Designing a minibinder for a malic enzyme domain

A methionine on a target helix lies in the middle of this site, its flexible, greasy side chain flanked by both hydrophobic and polar neighbours. The target is a malic enzyme NAD-binding domain-containing protein from Aliarcobacter butzleri, and the binder has 63 residues in three helices.

Target sequence: MHDDQHGTAIITSAALMNASEMIDIKIEDMKIVVVGAGAAAIACSTMYKELGVKNLIMCDSKGVIHKGRTDLNKYKKEFITQTDITTMEEAFKDANMVLGLSKPGTFSQEHIKLMSEEPIVFTLANPTPELFPEEVFEVKPKAIVGTGRSDCPNQVNNVLGFPFIFRGALDVQARTK

Starting binder: MRMTSREKGRKIVKVFSRRLSKEVLKEVAKRAREQVRKAVKDNPKNRLYRIVLNEIEIIEELL

A model of the two together, with the target as the first chain:
């Protein structure tokens, strides 16, 4: 049980470090929104903070985990925002990254529109991601998108590998040669 | 300026070792590798999955 949440945390930590280099923003300077407050979200967010993330805003099913919340367990209390932000729209505004560990429909294209120009969008909900990569690209064509699905039924994961994952990996190979 | 895959692996091991024993971290890394291998197999054109797989394999070497 703990192993699955930390396995997700290892994978997303490796992916975070690579994605931050691709968009040229130091991890310490990133604004990260985590949508989901289950065991995996807590584990990932804890490790992100240990890796140097300073600006992380967590949301559960009732929205932003802010100081006015009275319904928080001890794990969520560690992620009460230090700012006056109380809405998901405020959380997403100019965010560099969203880590989705929740369910379809917990955030929308309208939230993605509020993010930075080159956002990192990890939609890791299973079995269905919160948004499909093509929905993200419709509003943020420069996004770096990752999903938790290894068996996505369309070629979107392959297309993601083509637009920016392939571009990133192929561009690195071309630039280093 | 950019970290090598081995430097990234060392940092991840350092951070996770504060919370997990070596034995637990080895098992977690093995399971992470298995998940990412499945993603690579199912999405062979996805270079990010291959990069992440390589880094997890390095993490396993360091443990």
């Amino acid at each position: 049980m703990h192993d699955d949440q930390h396995g997700t945390a290892i994978i997303t930590s490796a992916a975070l470090m690579n994605a931050s280099e691709m968009i040229d923003i130091k991890i310490e300077d990133m604004k990260i929104v985590v949508v989901g407050a289950g065991a995996a979200a807590i584990a990932c967010s804890t490790m992100y903070k240990e890796l140097g993330v300073k600006n992380l805003i967590m949301c559960d099913s009732k929205g932003v985990i802010h100081k006015g919340r009275t319904d928080l367990n001890k794990y969520k209390k560690e992620f009460i925002t230090q700012t006056d932000i109380t809405t998901m729209e405020e959380a997403f505004k100019d965010a560099n990254m969203v880590l989705g560990l929740s369910k379809p429909g917990t955030f929308s294209q309208e939230h993605i529109k509020l993010m930075s120009e080159e956002p990192i969008v990890f939609t890791l909900a299973n079995p269905t991601p919160e948004l499909f990569p093509e929905e993200v690209f419709e509003v943020k064509p420069k996004a770096i998108v990752g999903t938790g699905r290894s068996d996505c039924p369309n070629q979107v994961n392959n297309v993601l590998g083509f637009p920016f994952i392939f571009r990133g990996a192929l561009d690195v190979q071309a630039r280093t040669k | 300026m950019r970290m090598t895959s081995r430097e990234k692996g060392r940092k991840i091991v350092k951070v996770f070792s504060r919370r997990l024993s070596k034995e637990v971290l080895k098992e977690v890394a093995k399971r992470a590798r298995e998940q990412v291998r499945k993603a690579v197999k199912d999405n062979p054109k996805n270079r990010l999955y291959r990069i992440v797989l390589n880094e997890i394999e390095i993490i396993e070497e360091l443990l």

All structures and binding effects here are computed, and only experiments could confirm them. Each round mutates the parent, the best binder so far.

1. What does Phe16→Ser do in the binder's first helix, where the ring rests against target Ala9, Ile10 and Met47? Result: The variant underperforms in silico, with no reliable placement on the target. A small hydroxyl side chain probably cannot cover this hydrophobic patch.

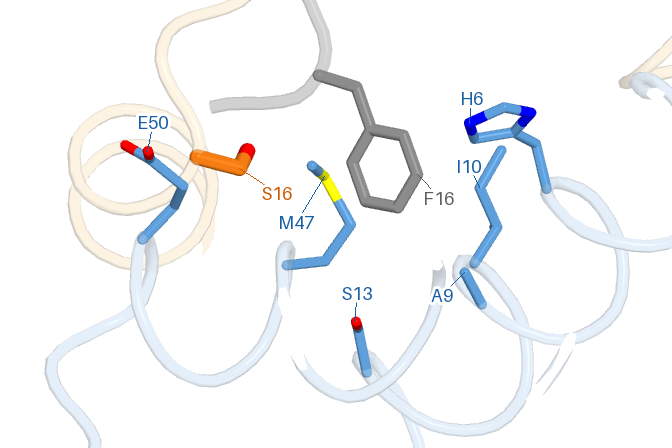
Phe16→Ser overlaid on the parent's pose near target Ala9, Ile10 and Met47, with the old side chain gray, the new one orange and target residues blue. These views use one predicted model apiece and draw its polar contacts as dashes; some don't hold up in repeat predictions, and the text doesn't count them.

2. Binder Lys11, also in the first helix, touches target Met17 and Leu51 and hydrogen-bonds to the latter's backbone. How does Lys11→Tyr fare? Result: The modelled interaction holds level. The pose shifts, but tyrosine makes the same contacts, suggesting that the charge is dispensable.

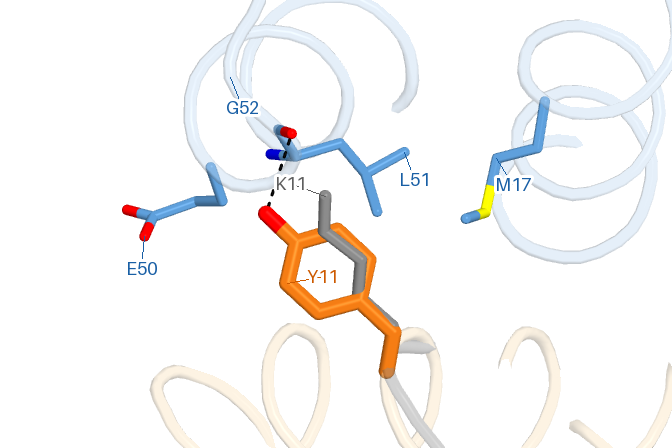
Lys11→Tyr beside target Met17 and Leu51.

3. What about Phe16→Asn, against the same target Ala9, Ile10 and Met47? Result: The modelled interaction gets weaker, and the docking is uncertain. Like serine, asparagine is smaller and more polar than phenylalanine, so it likely suits this greasy surface poorly.

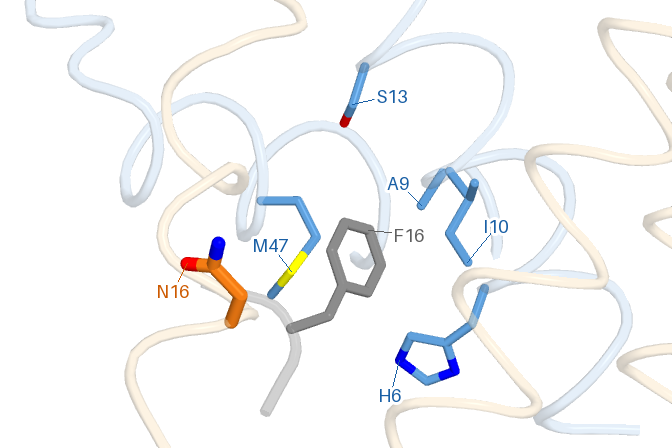
Phe16→Asn overlaid on the parent's pose near target Ala9, Ile10 and Met47.

4. Late in the first helix, binder Arg19 lies against target Met47 and forms a salt bridge with target Glu50. What follows from Arg19→Tyr? Result: It underperforms in silico and finds no dependable pose. The bulky ring may be unable to place a polar group where the carboxylate needs it.

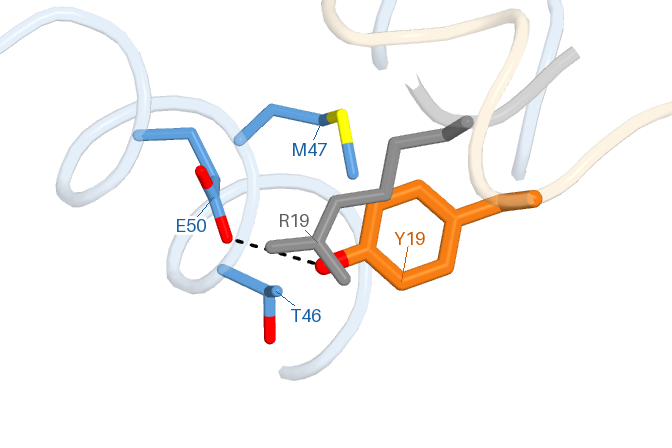
Arg19→Tyr near target Met47 and Glu50.

5. How does Lys11→Ile affect the position that contacts target Met17 and Leu51? Result: Predicted binding is essentially unchanged. Isoleucine keeps only the Met17 contact, so the hydrogen bond to the target backbone also seems optional.

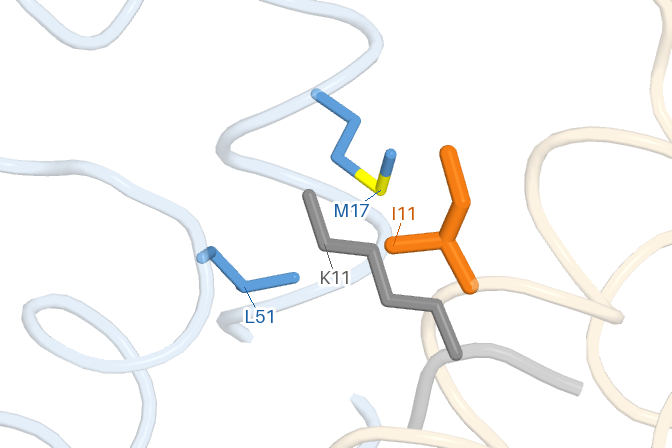
Lys11→Ile with target Met17 and Leu51.

6. Binder Val36, in the second helix, leans on target Ile11. What does Val36→Thr bring? Result: The variant matches the parent in silico. Threonine only grazes target Ile11, but its valine-like shape may be enough.

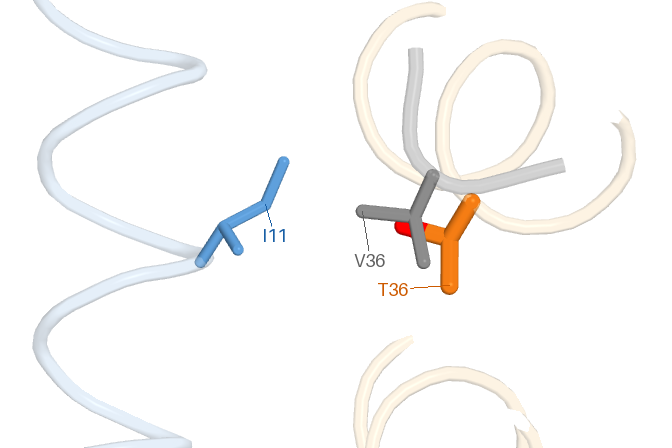
Val36→Thr next to target Ile11.

7. Earlier in that helix, binder Val28 meets target His6 and Ile10. What happens with Val28→Leu? Result: The modelled interaction gets stronger, and this becomes the parent. Leucine keeps those contacts and reaches target Gly7, probably filling space beside a residue with no side chain. Elsewhere, binder Ile51 now touches target Asn18, while binder Glu55 trades its hydrogen bond to that asparagine for contact with target Ala14.

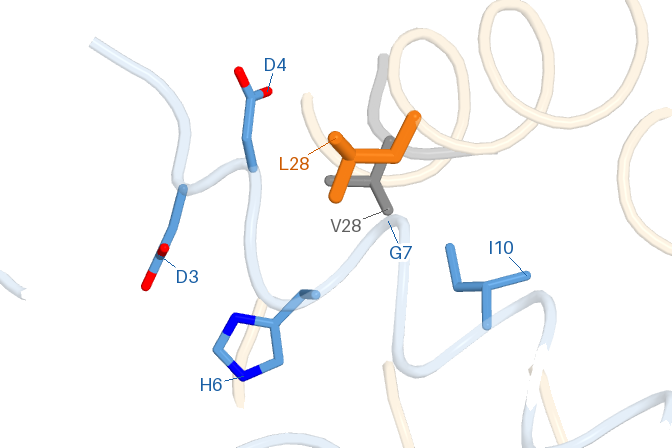
Val28→Leu among target His6, Gly7 and Ile10.

8. In the first helix, binder Lys8 touches target Met17 and Asn18, hydrogen-bonds to Asn18 and forms a salt bridge with Glu21. Where does Lys8→Arg lead? Result: It underperforms in silico. The pose shifts and packing against Asn18 fades, yet both polar links survive and new hydrogen bonds appear elsewhere. The contacts offer no clear explanation.

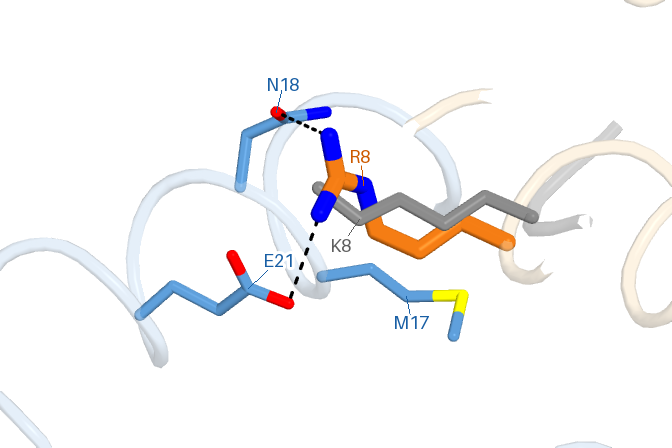
Lys8→Arg facing target Met17, Asn18 and Glu21.

9. Binder Ile51, in the third helix, sits against target Asn18. What does Ile51→Leu change? Result: The variant outperforms the parent in silico and replaces it. In a shifted pose, leucine also reaches target Met22 and binder Leu48 meets target Asn18, although binder Arg31 loses a salt bridge to target Asp4. Branching farther from the backbone may help leucine reach the methionine.

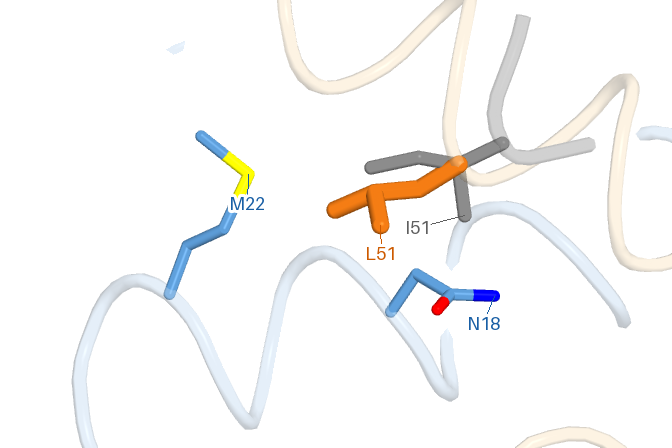
Ile51→Leu beside target Asn18 and Met22.

10. Binder Ile56, also in the third helix, only brushes target Ile11. What is the effect of Ile56→Ser? Result: The modelled interaction gets much weaker, with no trustworthy pose. So light a contact hardly explains this; the isoleucine may help hold the binder's helices together.

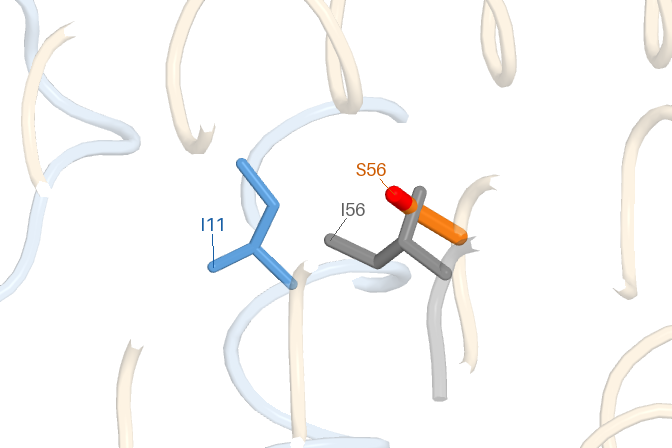
Ile56→Ser near target Ile11.

11. And Ile56→Asn, at that same light contact with target Ile11? Result: It too underperforms by a wide margin in silico, without a credible placement. Asparagine restores some bulk relative to serine, which suggests that hydrophobic character matters here.

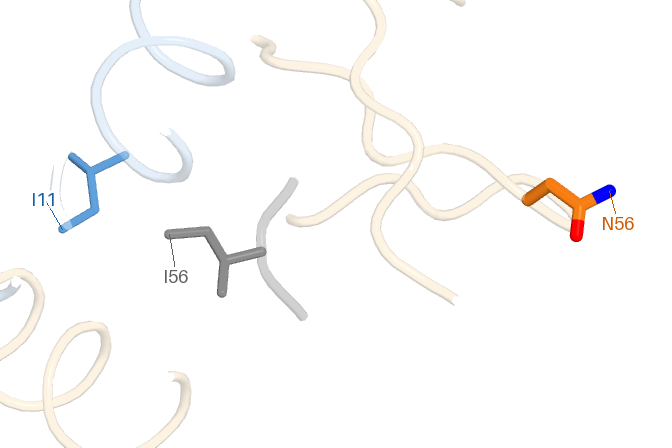
Ile56→Asn overlaid on the parent's pose near target Ile11.

12. What does Val36→Phe do where the binder's valine meets target Ile11? Result: The modelled interaction gets weaker. The ring still touches that isoleucine, but the pose moves. Since threonine is tolerated, excess size is the likely problem.

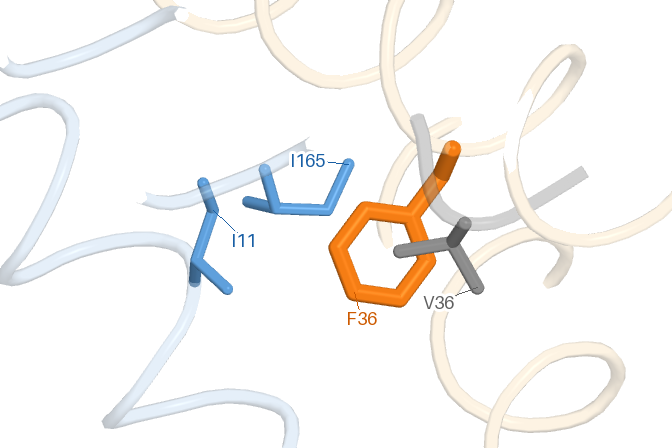
Val36→Phe with target Ile11 and Ile165.

13. Binder Lys8 now touches target Met17 and keeps its polar links to target Asn18 and Glu21. How does Lys8→Leu compare? Result: It underperforms in silico. Leucine retains only Met17, and binder Met3 loses that same partner, though binder Glu55 regains its hydrogen bond to target Asn18. A purely hydrocarbon side chain probably serves these polar neighbours poorly.

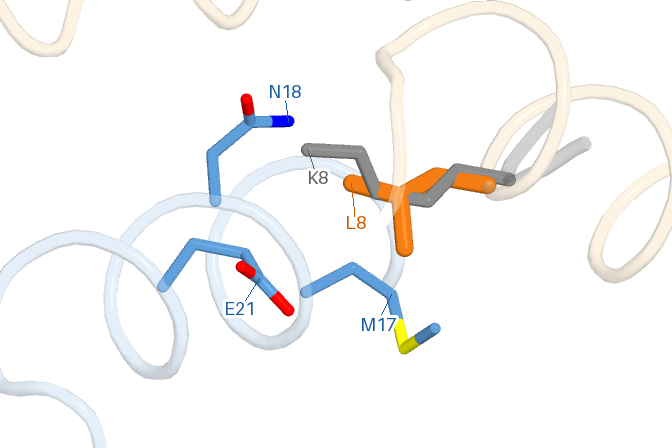
Lys8→Leu opposite target Met17, Asn18 and Glu21.

14. What does Lys8→Arg do in the present parent, where lysine engages target Met17, Asn18 and Glu21? Result: This time the modelled interaction stays about the same. Arginine keeps Met17 and the Asn18 hydrogen bond but loses the salt bridge, while binder Glu55 again bonds to target Asn18. Set beside round 8, this suggests that a mutation's effect depends on its background, and that the salt bridge alone is not decisive.

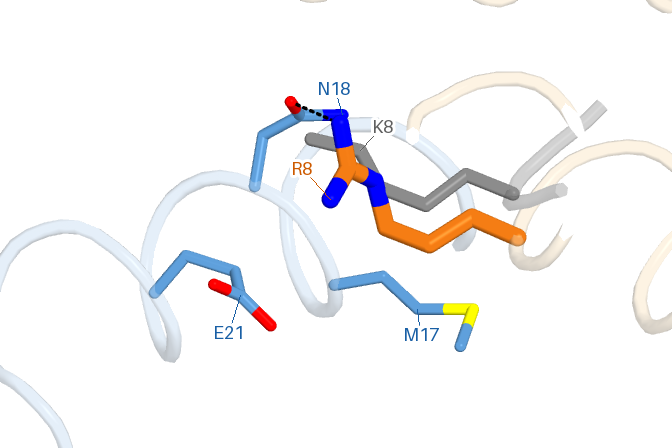
Lys8→Arg alongside target Met17, Asn18 and Glu21.

15. Binder Val15, in the first helix, contacts target Met47, Glu50 and Leu51. What comes of Val15→Thr? Result: No real difference emerges in silico. Threonine loses Met47 but keeps the others, and this partly polar spot plausibly accommodates a hydroxyl.

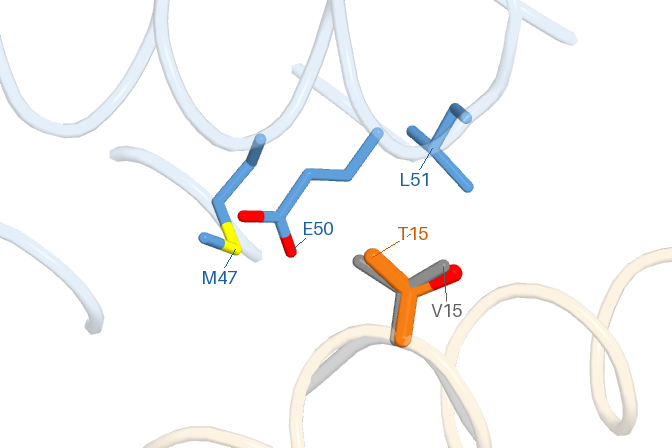
Val15→Thr among target Met47, Glu50 and Leu51.

16. In the third helix, binder Glu55 lies against target Ala14. How does Glu55→Val turn out? Result: The modelled interaction gets much stronger, and the mutation is carried forward. Valine touches the same alanine, likely sparing the cost of partly burying a charge against a methyl group. As the pose shifts, binder Lys8, Lys11 and Ile12 gain contact with target Asn18, Met17 and Ser13 respectively, while binder Phe16 leaves Ser13.

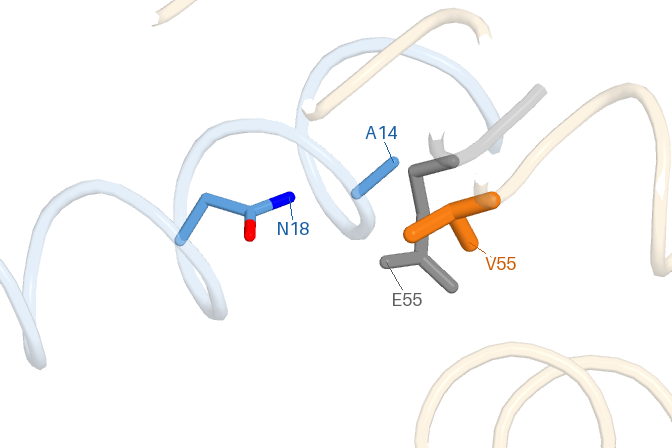
Glu55→Val near target Ala14 and Asn18.

17. What about Arg19→His, where arginine touches target Met47 and pairs with target Glu50? Result: The variant is on a par with the parent in silico. Histidine contacts both and replaces the salt bridge with a hydrogen bond. Its compact ring may satisfy Glu50 in a way tyrosine's does not, though the parents differ.

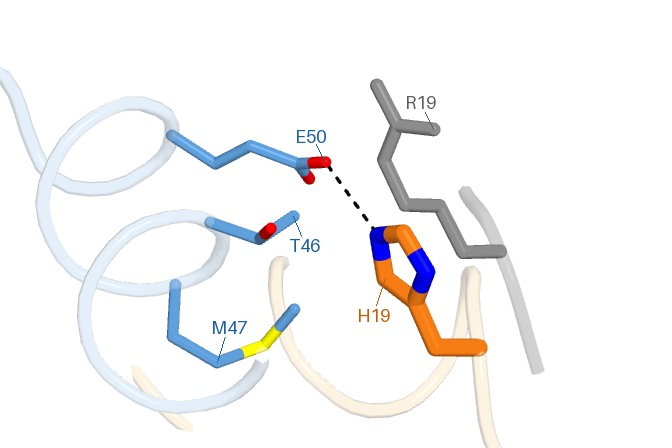
Arg19→His beside target Met47 and Glu50.

18. Binder Asn46, in the loop before the third helix, rests on target Phe166. What does Asn46→Arg do? Result: It heavily underperforms in silico. The pose changes, and arginine finds no lasting partner on the target. A long, charged side chain may not fit where the loop meets the ring.

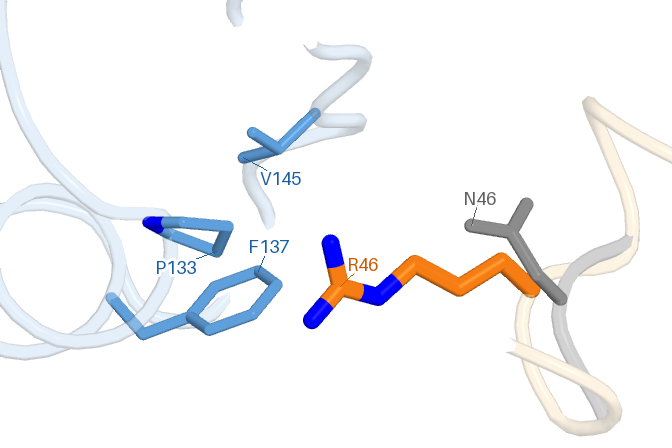
Asn46→Arg with the old binder overlaid on the new pose, near target Pro133, Phe137 and Val145.

19. How does Asn46→Tyr fare at that contact with target Phe166? Result: The modelled interaction gets far weaker. The binder shifts, with Tyr46 touching target Val159, Leu48 meeting target Leu160 and Tyr49 hydrogen-bonding to the backbone of target Gly161, while binder Arg2 loses its bond to the backbone of target Glu21. Both larger replacements move the pose, so the compact asparagine may be needed to seat the loop.

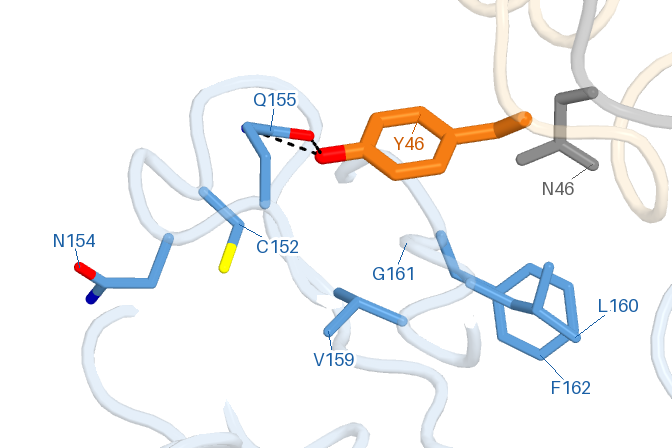
Asn46→Tyr near target Val159, Leu160 and Gly161.

The best design overall is Val28→Leu/Ile51→Leu/Glu55→Val. It far outperforms the starting binder in silico, and its interface is predicted with confidence.

Final binder: MRMTSREKGRKIVKVFSRRLSKEVLKELAKRAREQVRKAVKDNPKNRLYRLVLNVIEIIEELL

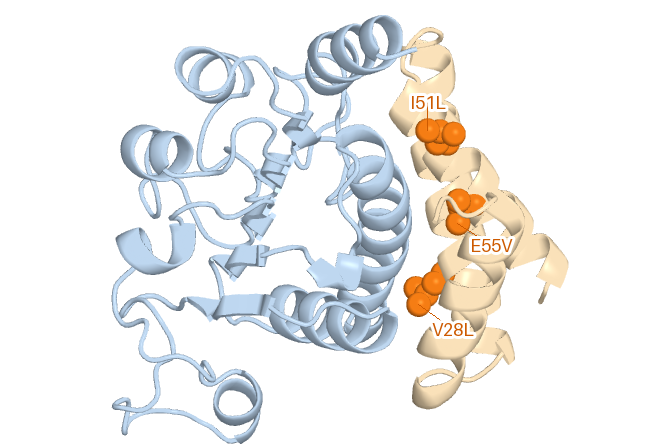
The final complex, with the target pale blue, the binder pale orange and side chains that differ from the start as orange spheres.

What does this target want from a binder? The predictions favor hydrophobic side chains along the target helix running from His6 to Met22. On the binder, that means Phe16 over target Ala9, Ile10 and Met47, Leu28 by target His6 and Ile10, Leu51 by target Asn18, and uncharged Val55 on target Ala14. Binder Ile56 appears to need its hydrophobic side chain despite modest contact with the target.

Around that core, the predictions favor lysine at binder position 8 for target Asn18 and Glu21, arginine or histidine at 19 for target Glu50, and asparagine at 46 beside target Phe166. Binder position 11 accepts varied side chains, and 15 and 36 tolerate threonine. The changes to avoid in the binder are small polar residues at 16 or 56, leucine at 8, tyrosine at 19, and bulky side chains at 36 or 46.